# Editing an antibody against a bacterial DUF3996 protein

The target is a bacterial DUF3996 domain-containing protein.

Target sequence: MIFILSLTLEAGMGWGERYFPPGEFLKVSFDRPFPLSLSLHHHTSSSTSFFRLPFTGGYGLKYKNLRVEAGGGGFLYMLERENMRKWGFLPLFYLSGGLYPREKIVLKITLEERLDGTLAPDFMAFSFGIEL

Starting antibody Fv, with heavy and light chains each numbered sequentially: VH: EVQLVQSGAEVKKPGESLKISCRGSGYTFTNYYIGWVRQMPGKGLEWMGIISPAYSRTRYSPSFQGQVTISADKSINTAYLQWSSLKASDTAMYYCARVKLQYSGLIQYLDYWGQGTLVTVSS VL: DIQMTQSPSSLSASVGDRVTITCRASQSGVIFINWYQQKPGKTPKLLIYADDVLQSGVPSRFSGSGSGTDFTLTISSLQPEDFATYYCQQFTPNGIGSFGQGTKVEIK

The two are predicted to dock like this:
């Protein structure tokens, strides 16, 4: 028997309000026994591409059709211009609120802040998810 | 159009307190950070610290931690640098500068500078 | 903390010369650096940010490059108005920045 995981596929858009351009992302998350996720983000400005690969875990509460979760993790990043590439890892916290307009469909808002003492929230995202 | 205007020169004695100011105009003040830079007479630039006026969060260079206080009042678009007890070695030019951040802080730079405030501490 | 060391501390050059100033980080972890120009008695001015991006209004004779712990500022053909002190600077992602000690460029 293949274990049936509480699996959610999400697609969304997000941006660093003051820090980087809008980008799109795809996310895979598992809800049991606690939220875990992996996602791929891509942001493009004129001459620069910024890729992020967040992986997070946390704790969530669900009440009726509403969900709140918070957690942490980190992201690998790659920042690339024509003849230059920089990569690394940064830690993050997140806070997410979700709404289930119907069973197995969720709309989420997520805020991210870096764990290493950022002076402001870095990233806000809206996403649509389907539980499988 | 972006301007950072600092308070005027100060002449002080050791042991006195001082609060100097940096007022930003021509941009949305809370969308940027403010950094402080010291330049002692005949010397180079030294990073002192940074503040996010929107959230009143600060980060100090280790050599200035506990030596100065950086603050802001976003209702009047102003950042401050403050000493509780000045020393003769605090004699320097002090600049504020606007900090622009990109890509989650991976790129940060000082794009506009104040005119400087000369602080002279003499016994 | 990451210290930035500039080389040389001073240099003398003639108008038209190619000038190279280097900036070395004390350890890895520097992502990008910025370059500033300060003329005597004047406020510093941003020349280059993020290693190699010219600030608006900066002449194309200025260029920057670097990798790892070594970064350079190059002036391809020195002009009379370029005699000044040049500083490199880095930030960590958490907002702590440091300057190099400066390089004074003088008329030969």
């Amino acid at each position: 028997m293949i274990f049936i995981l509480s699996l959610t596929l999400e697609a969304g858009m997000g941006w660093g309000e003051r820090y980087f351009p809008p980008g799109e992302f795809l996310k895979v998350s598992f809800d049991r026994p606690f939220p875990l996720s992996l996602s791929l983000h891509h942001h493009t400005s004129s001459s620069t591409s910024f890729f992020r690969l967040p992986f997070t875990g946390g704790y969530g509460l669900k009440y009726k059709n509403l969900r709140v979760e918070a957690g942490g993790g980190g992201f690998l990043y790659m920042l690339e211009r024509e003849n230059m590439r920089k990569w690394g890892f940064l830690p993050l916290f997140y806070l997410s609120g979700g709404l289930y307009p119907r069973e197995k469909i969720v709309l989420k808002i997520t805020l991210e802040e870096r764990l290493d003492g950022t002076l402001a929230p870095d990233f806000m995202a809206f996403s649509f998810g389907i539980e499988l | 159009e972006v301007q950072l205007v600092q308070s005027g020169a100060e002449v002080k004695k050791p042991g006195e307190s001082l609060k100097i100011s940096c007022r930003g105009s021509g941009y949305t003040f809370t969308n940027y950070y403010i950094g402080w830079v010291r330049q002692m007479p005949g010397k180079g630039l030294e990073w002192m610290g940074i503040i996010s006026p929107a959230y009143s969060r600060t980060r100090y260079s280790p050599s200035f931690q506990g030596q100065v206080t950086i603050s802001a009042d976003k209702s009047i678009n102003t950042a401050y640098l403050q000493w509780s007890s000045l020393k003769a070695s605090d004699t320097a030019m002090y600049y504020c500068a606007r900090v622009k951040l990109q890509y989650s802080g991976l790129i940060q730079y000082l794009d506009y500078w104040g005119q400087g405030t000369l602080v002279t501490v003499s016994s | 903390d990451i210290q930035m060391t500039q080389s040389p501390s001073s240099l003398s050059a003639s108008v038209g010369d190619r000038v190279t100033i280097t900036c070395r980080a004390s350890q890895s972890g520097v992502i990008f650096i910025n370059w500033y120009q300060q003329k005597p008695g004047k406020t510093p001015k941003l020349l280059i940010y993020a290693d190699d991006v010219l600030q608006s209004g900066v002449p194309s004779r200025f260029s920057g490059s670097g990798s790892g712990t070594d970064f350079t500022l190059t002036i391809s053909s020195l002009q009379p108005e370029d005699f000044a002190t040049y500083y490199c600077q880095q930030f960590t992602p958490n907002g702590i920045g440091s300057f190099g000690q400066g390089t004074k460029v003088e008329i030969k």

All structures and binding effects described here are computational predictions, not measurements.

## Heavy CDR-H2 and CDR-H3

What happens with heavy T58→L, where the threonine only grazes target L119?

Prediction: The edit is neutral, and the parent sequence stays. Leucine is just as peripheral, so its extra hydrophobic surface probably goes unused.

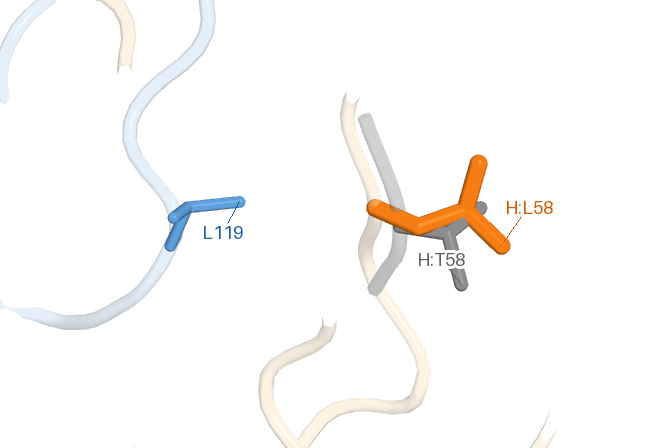
Heavy T58→L beside target L119, with the old side chain gray, the new one orange and target residues blue. Only one of the repeated predictions is pictured each time, with dashes for its possible hydrogen bonds; a bond that most other predictions lack is treated as absent in the text.

How does heavy Y103→R fare? The tyrosine lies against target F20, P21, T48, F50 and L79, hydrogen-bonds to S45 and pairs backbones with Y19.

Prediction: Affinity falls. Arginine keeps the S45 bond but loses Y19, F20 and P21. A flexible, charged side chain probably fits this largely hydrophobic patch less well than a ring.

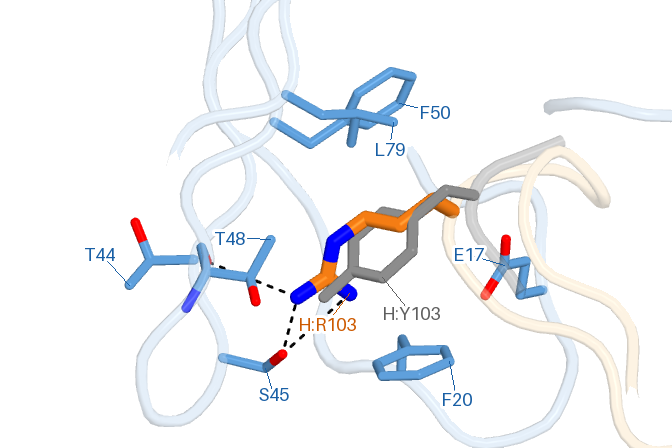
Heavy Y103→R with target F20, S45, T48, F50 and L79.

What about heavy Y103→F together with light D51→V? The tyrosine's hydroxyl reaches target S45, and the aspartate forms a salt bridge with target K86.

Prediction: The pair impairs binding. Phenylalanine preserves most of the ring's packing but cannot bond to S45, while valine gives up the salt bridge. Either loss could be responsible.

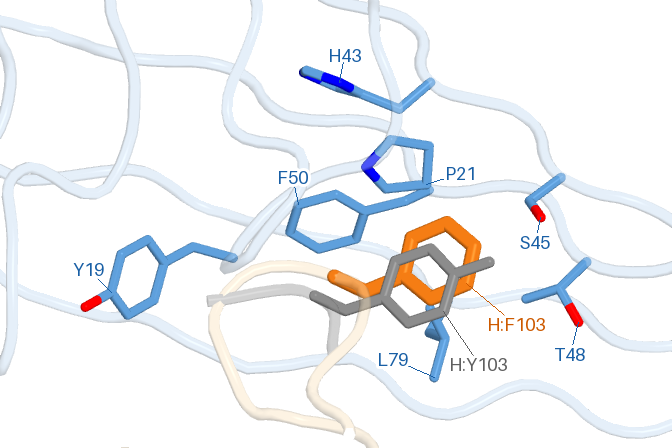
Heavy Y103→F with target Y19, P21, S45, F50 and L79.

Heavy S52 rests against target L119. What does heavy S52→E do?

Prediction: It reduces affinity. Glutamate finds no stable partner, and its length and charge may be awkward beside a leucine.

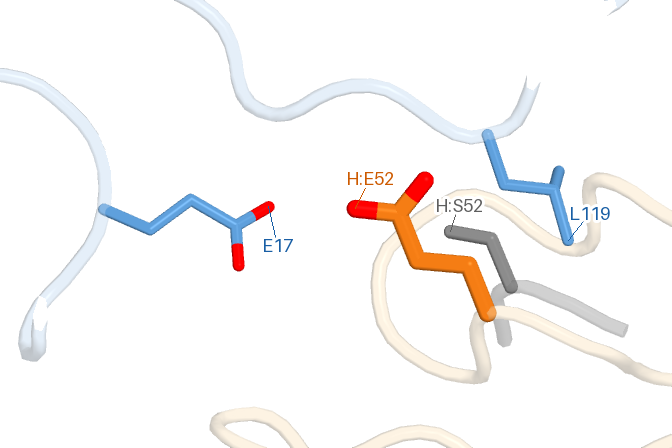
Heavy S52→E with target E17 and L119.

What follows from heavy L101→P with heavy S104→G? The leucine contacts target Y19, while the serine touches target F20, hydrogen-bonds to D122 and binds R114 through its backbone.

Prediction: Affinity rises, and both edits enter the parent sequence. Proline keeps the Y19 contact. Glycine retains R114 and pairs backbones with Y19, while heavy L106 and I107 gain target L79. The loop may settle closer to the target, though neither edit can be credited alone.

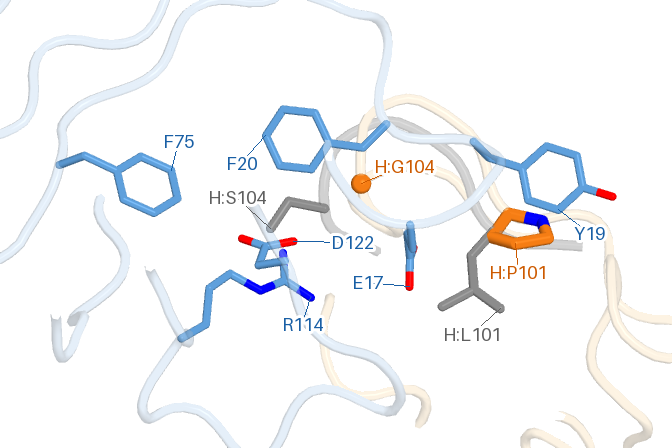
Heavy L101→P and S104→G with target Y19, F20, R114 and D122.

## The light chain and its heavy-chain neighbors

Light F32 lies against target L79, M84 and K86. How does light F32→I compare?

Prediction: The edit is beneficial and is carried forward. Isoleucine keeps only K86, and heavy R59 shifts from target G117 to L119. These contacts do not readily explain the gain.

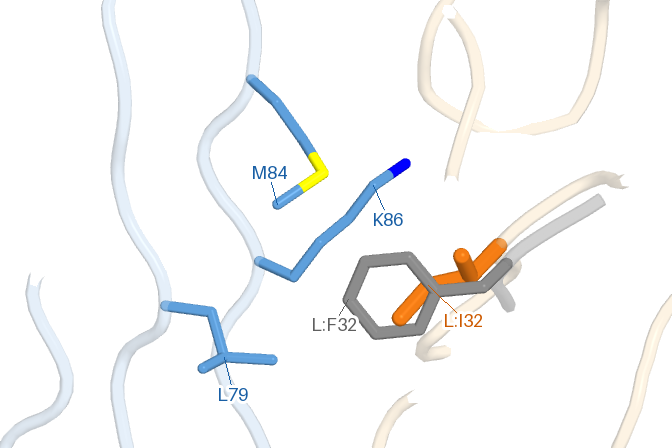
Light F32→I with target L79, M84 and K86.

What if heavy G104→S and light I32→F are combined with light P93→D? The glycine and proline both bond to target R114 through their backbones. The proline also touches target L90, and the isoleucine K86.

Prediction: Affinity falls sharply. The antibody shifts on the target, and aspartate keeps L90 but loses R114. The other two edits undo parts of earlier gains, so the cost cannot be assigned to aspartate alone.

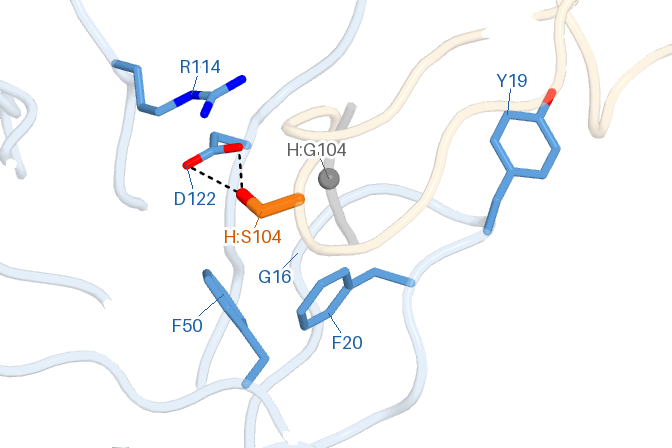
Heavy G104→S with target Y19, F20, R114 and D122.

Light V53 just brushes target R81. What comes of light V53→E?

Prediction: Affinity is essentially unchanged, and valine stays. Glutamate forms a salt bridge with R81, but light D52 already pairs with that arginine, so another acid may add little.

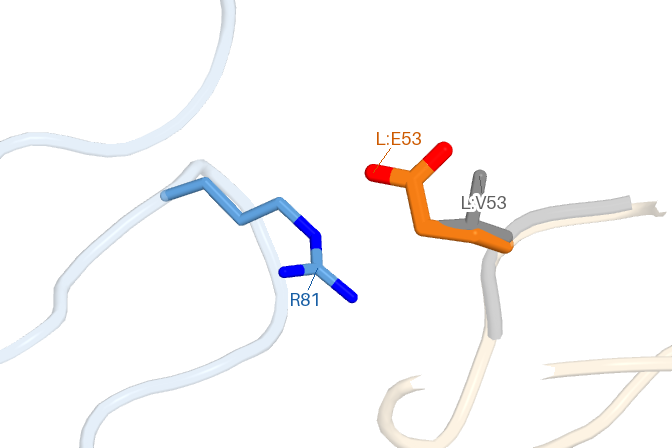
Light V53→E beside target R81.

And light V53→L, at the same glancing contact with target R81?

Prediction: This step is neutral too, and is not kept. Leucine settles against the arginine, suggesting that closer contact here matters little, whether charged or hydrophobic.

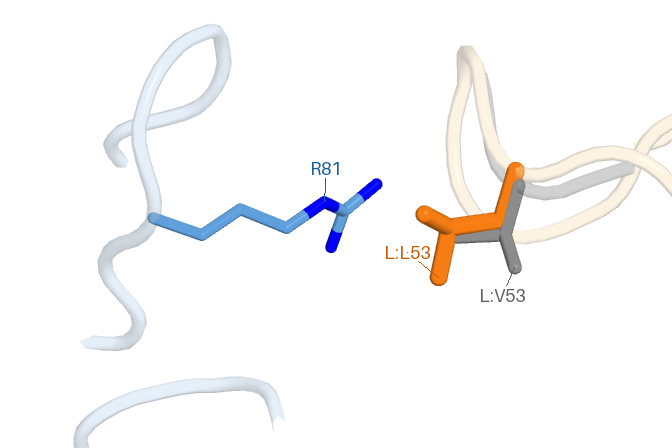
Light V53→L beside target R81.

## Around the target's R114 to A120 stretch

What do heavy Y33→K and light G95→A do together? The tyrosine contacts target Y19 and L119, and the glycine skims L119.

Prediction: They strongly impair binding. Lysine only grazes target D116 and T118, alanine has no lasting contact, and heavy I50 and S52 lose L119. The broken packing around that leucine is a likely cause, though either edit could contribute.

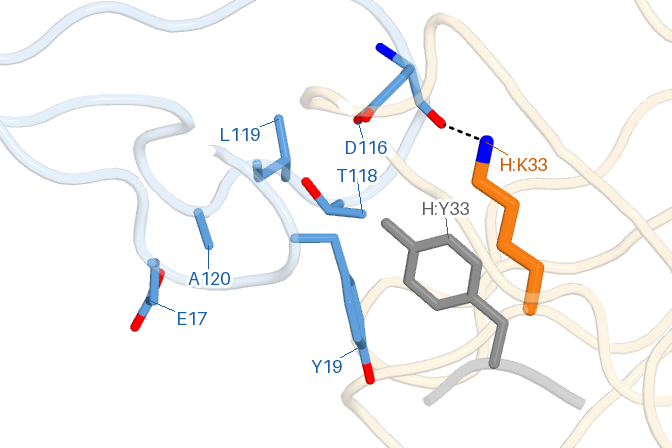
Heavy Y33→K with target Y19, D116, T118 and L119.

Heavy S52 now touches target L119 and hydrogen-bonds to its backbone. How does heavy S52→N fare?

Prediction: The edit is neutral, so serine remains. Asparagine preserves both interactions. Given the glutamate result, this position seems to suit a compact, uncharged polar residue.

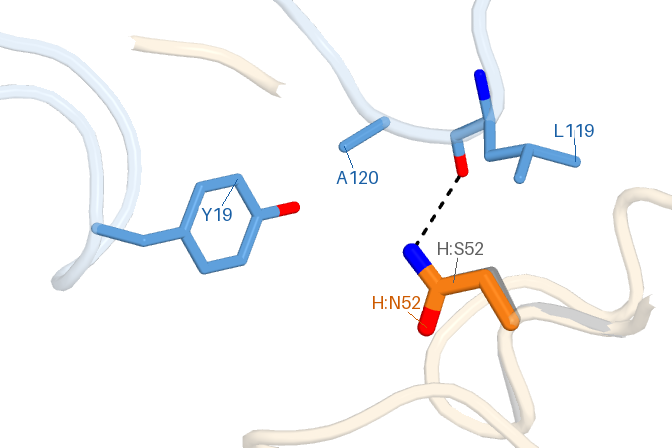
Heavy S52→N with target Y19, L119 and A120.

What about heavy G104→D, heavy I107→L and light I32→V? The old residues contact target R114, L79 and K86, respectively.

Prediction: The combination is deleterious. Aspartate gains a salt bridge with R114 but sits near the like charge of target D122. Leucine keeps L79, while valine loses K86. Repulsion, lost packing or both may outweigh the new bridge.

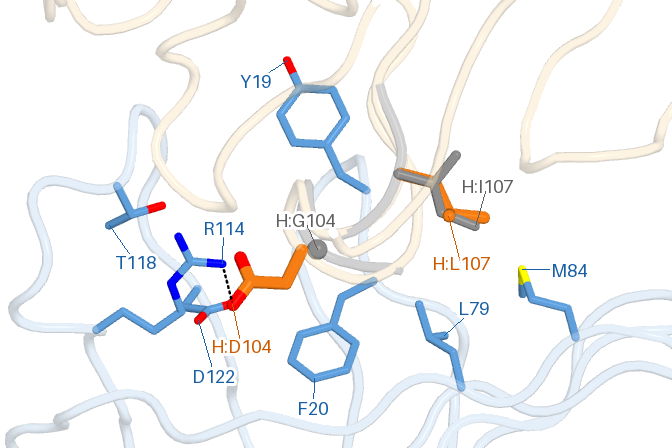
Heavy G104→D and I107→L with target F20, L79, R114 and D122.

What results from heavy G105→T, light V30→P and light G97→S? Heavy G105 grazes target Y19, light V30 loosely meets target Y77 and K86 to G88, and light G97 has no steady partner.

Prediction: The set enhances affinity, and all three edits join the parent sequence. Threonine hydrogen-bonds to target R114 and touches A120, proline nestles against W87 and G88, and serine stays out of contact. Firmer contacts replacing marginal ones plausibly explain the shared gain.

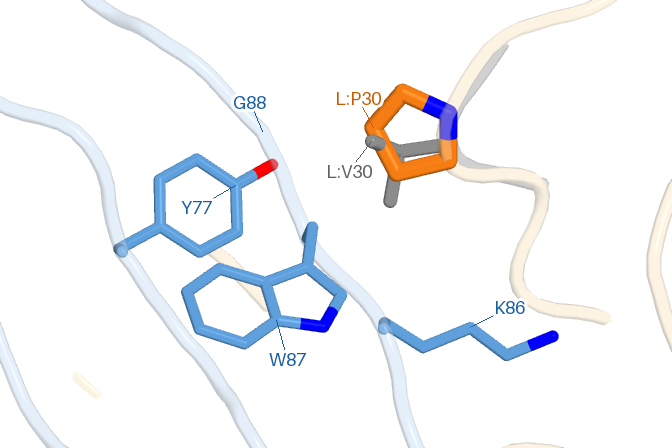
Light V30→P with target Y77, K86, W87 and G88.

How do heavy Y33→A, light P30→V and light P93→L fare together? The tyrosine touches target L119 and bonds to its backbone. Light P30 meets target W87 and G88, while light P93 touches target L90 and bonds to R114 and T118.

Prediction: Affinity drops steeply. The antibody is displaced: alanine loses L119, valine loses W87 and G88, and leucine holds only L90. Several anchors probably loosen at once.

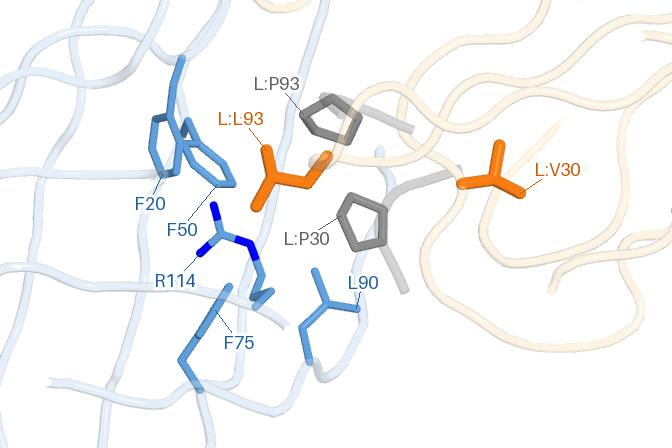
Light P93→L and P30→V, with the old antibody overlaid on the new pose, near target F50, L90 and R114.

## CDR-H3 and the adjoining light loops

Heavy G104 makes backbone hydrogen bonds with target Y19 and R114. What does heavy G104→F do?

Prediction: This edit is strongly deleterious. The ring reaches target F20, F50, R52 and F123, but heavy positions 103 and 104 both lose their backbone pairing with Y19. Its bulk probably pushes the loop out of place.

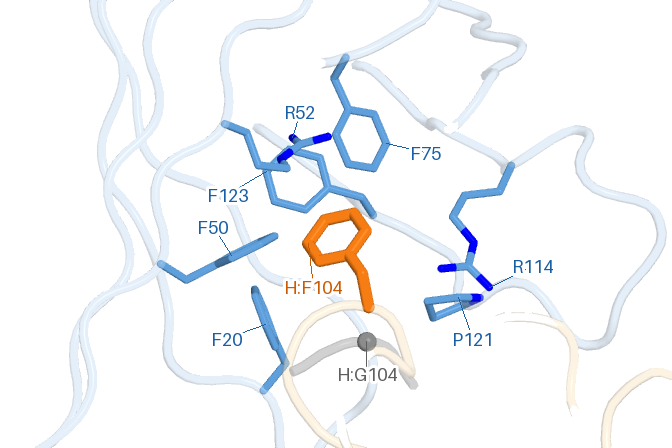
Heavy G104→F with target F20, F50, R52, R114 and F123.

What happens with heavy T105→S, heavy L106→I and light P30→K? The threonine engages target R114 and A120, the leucine F50, Y77 and L79, and the proline W87 and G88.

Prediction: Together they reduce affinity. Isoleucine and lysine retain the old partners, but serine loses the R114 bond and the A120 contact. Threonine's methyl group may help orient its hydroxyl, although this step does not isolate that effect.

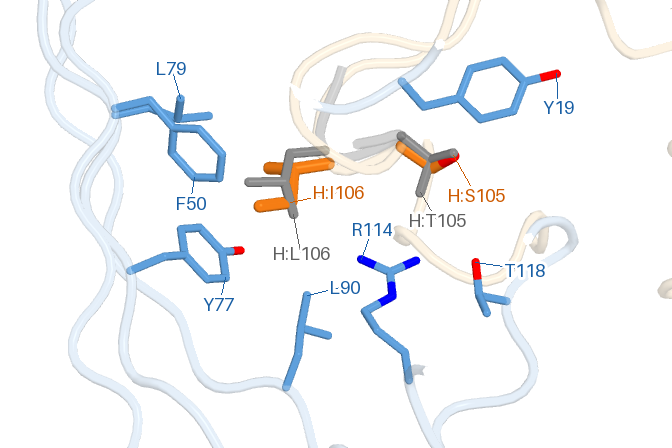
Heavy T105→S and L106→I with target F50, Y77, L79, L90 and R114.

Heavy T105 and light P93 both hydrogen-bond to target R114. What comes of heavy T105→E with light P93→Y?

Prediction: Affinity falls. Glutamate bonds to the backbone of target L119 and A120, and tyrosine lies against L90 and D116. Neither holds R114, which may cost more than the new contacts return.

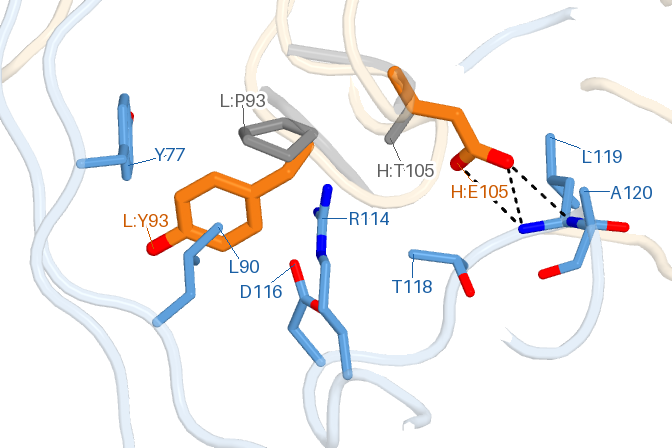
Heavy T105→E and light P93→Y with target L90, R114, D116, L119 and A120.

## What this target wants from a binder

The best design carries heavy L101→P, S104→G and G105→T, plus light V30→P, F32→I and G97→S. Its predicted affinity is far above that of the starting antibody.

Final sequence: VH: EVQLVQSGAEVKKPGESLKISCRGSGYTFTNYYIGWVRQMPGKGLEWMGIISPAYSRTRYSPSFQGQVTISADKSINTAYLQWSSLKASDTAMYYCARVKPQYGTLIQYLDYWGQGTLVTVSS VL: DIQMTQSPSSLSASVGDRVTITCRASQSGPIIINWYQQKPGKTPKLLIYADDVLQSGVPSRFSGSGSGTDFTLTISSLQPEDFATYYCQQFTPNGISSFGQGTKVEIK

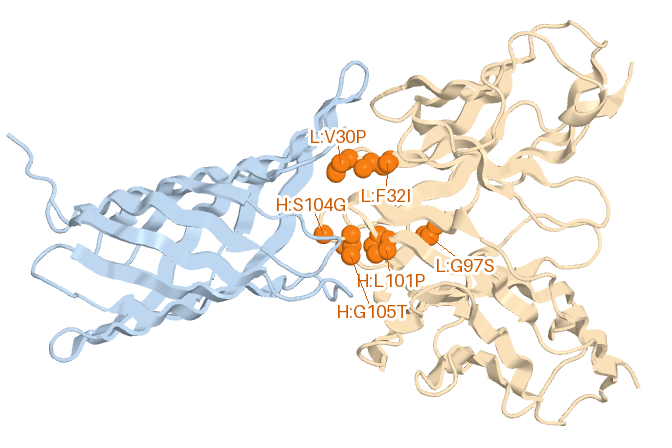
The final complex, with the target pale blue, the antibody pale orange and side chains that differ from the start as orange spheres.

The predictions favor a close-fitting CDR-H3. Tyrosine at heavy 103 offers a ring to target F50 and L79 and a hydroxyl to S45. Glycine at heavy 104 lets the backbone meet target Y19 and R114, and threonine at heavy 105 also bonds to R114. Hydrophobic residues at heavy 106 and 107 cover target L79 and its surroundings. Nearby, target L119 appears best served by tyrosine at heavy 33 and a compact, uncharged residue at heavy 52.

On the light chain, the predictions favor isoleucine at 32. The best design also has proline at 30 against target W87 and G88, proline at 93 beside L90 and R114, and aspartates at 51 and 52 facing K86 and R81. Support for these is less direct, since light 30, 51 and 93 change only in combinations and light 52 is untested.

The clearest things to avoid, by these predictions, are bulk at heavy 104, arginine at heavy 103 and glutamate at heavy 52. Every step that replaces heavy Y33 or light P93 also lowers predicted affinity. Heavy 58 and light 53 seem tolerant but offer little, and an added contact is no guarantee of a gain.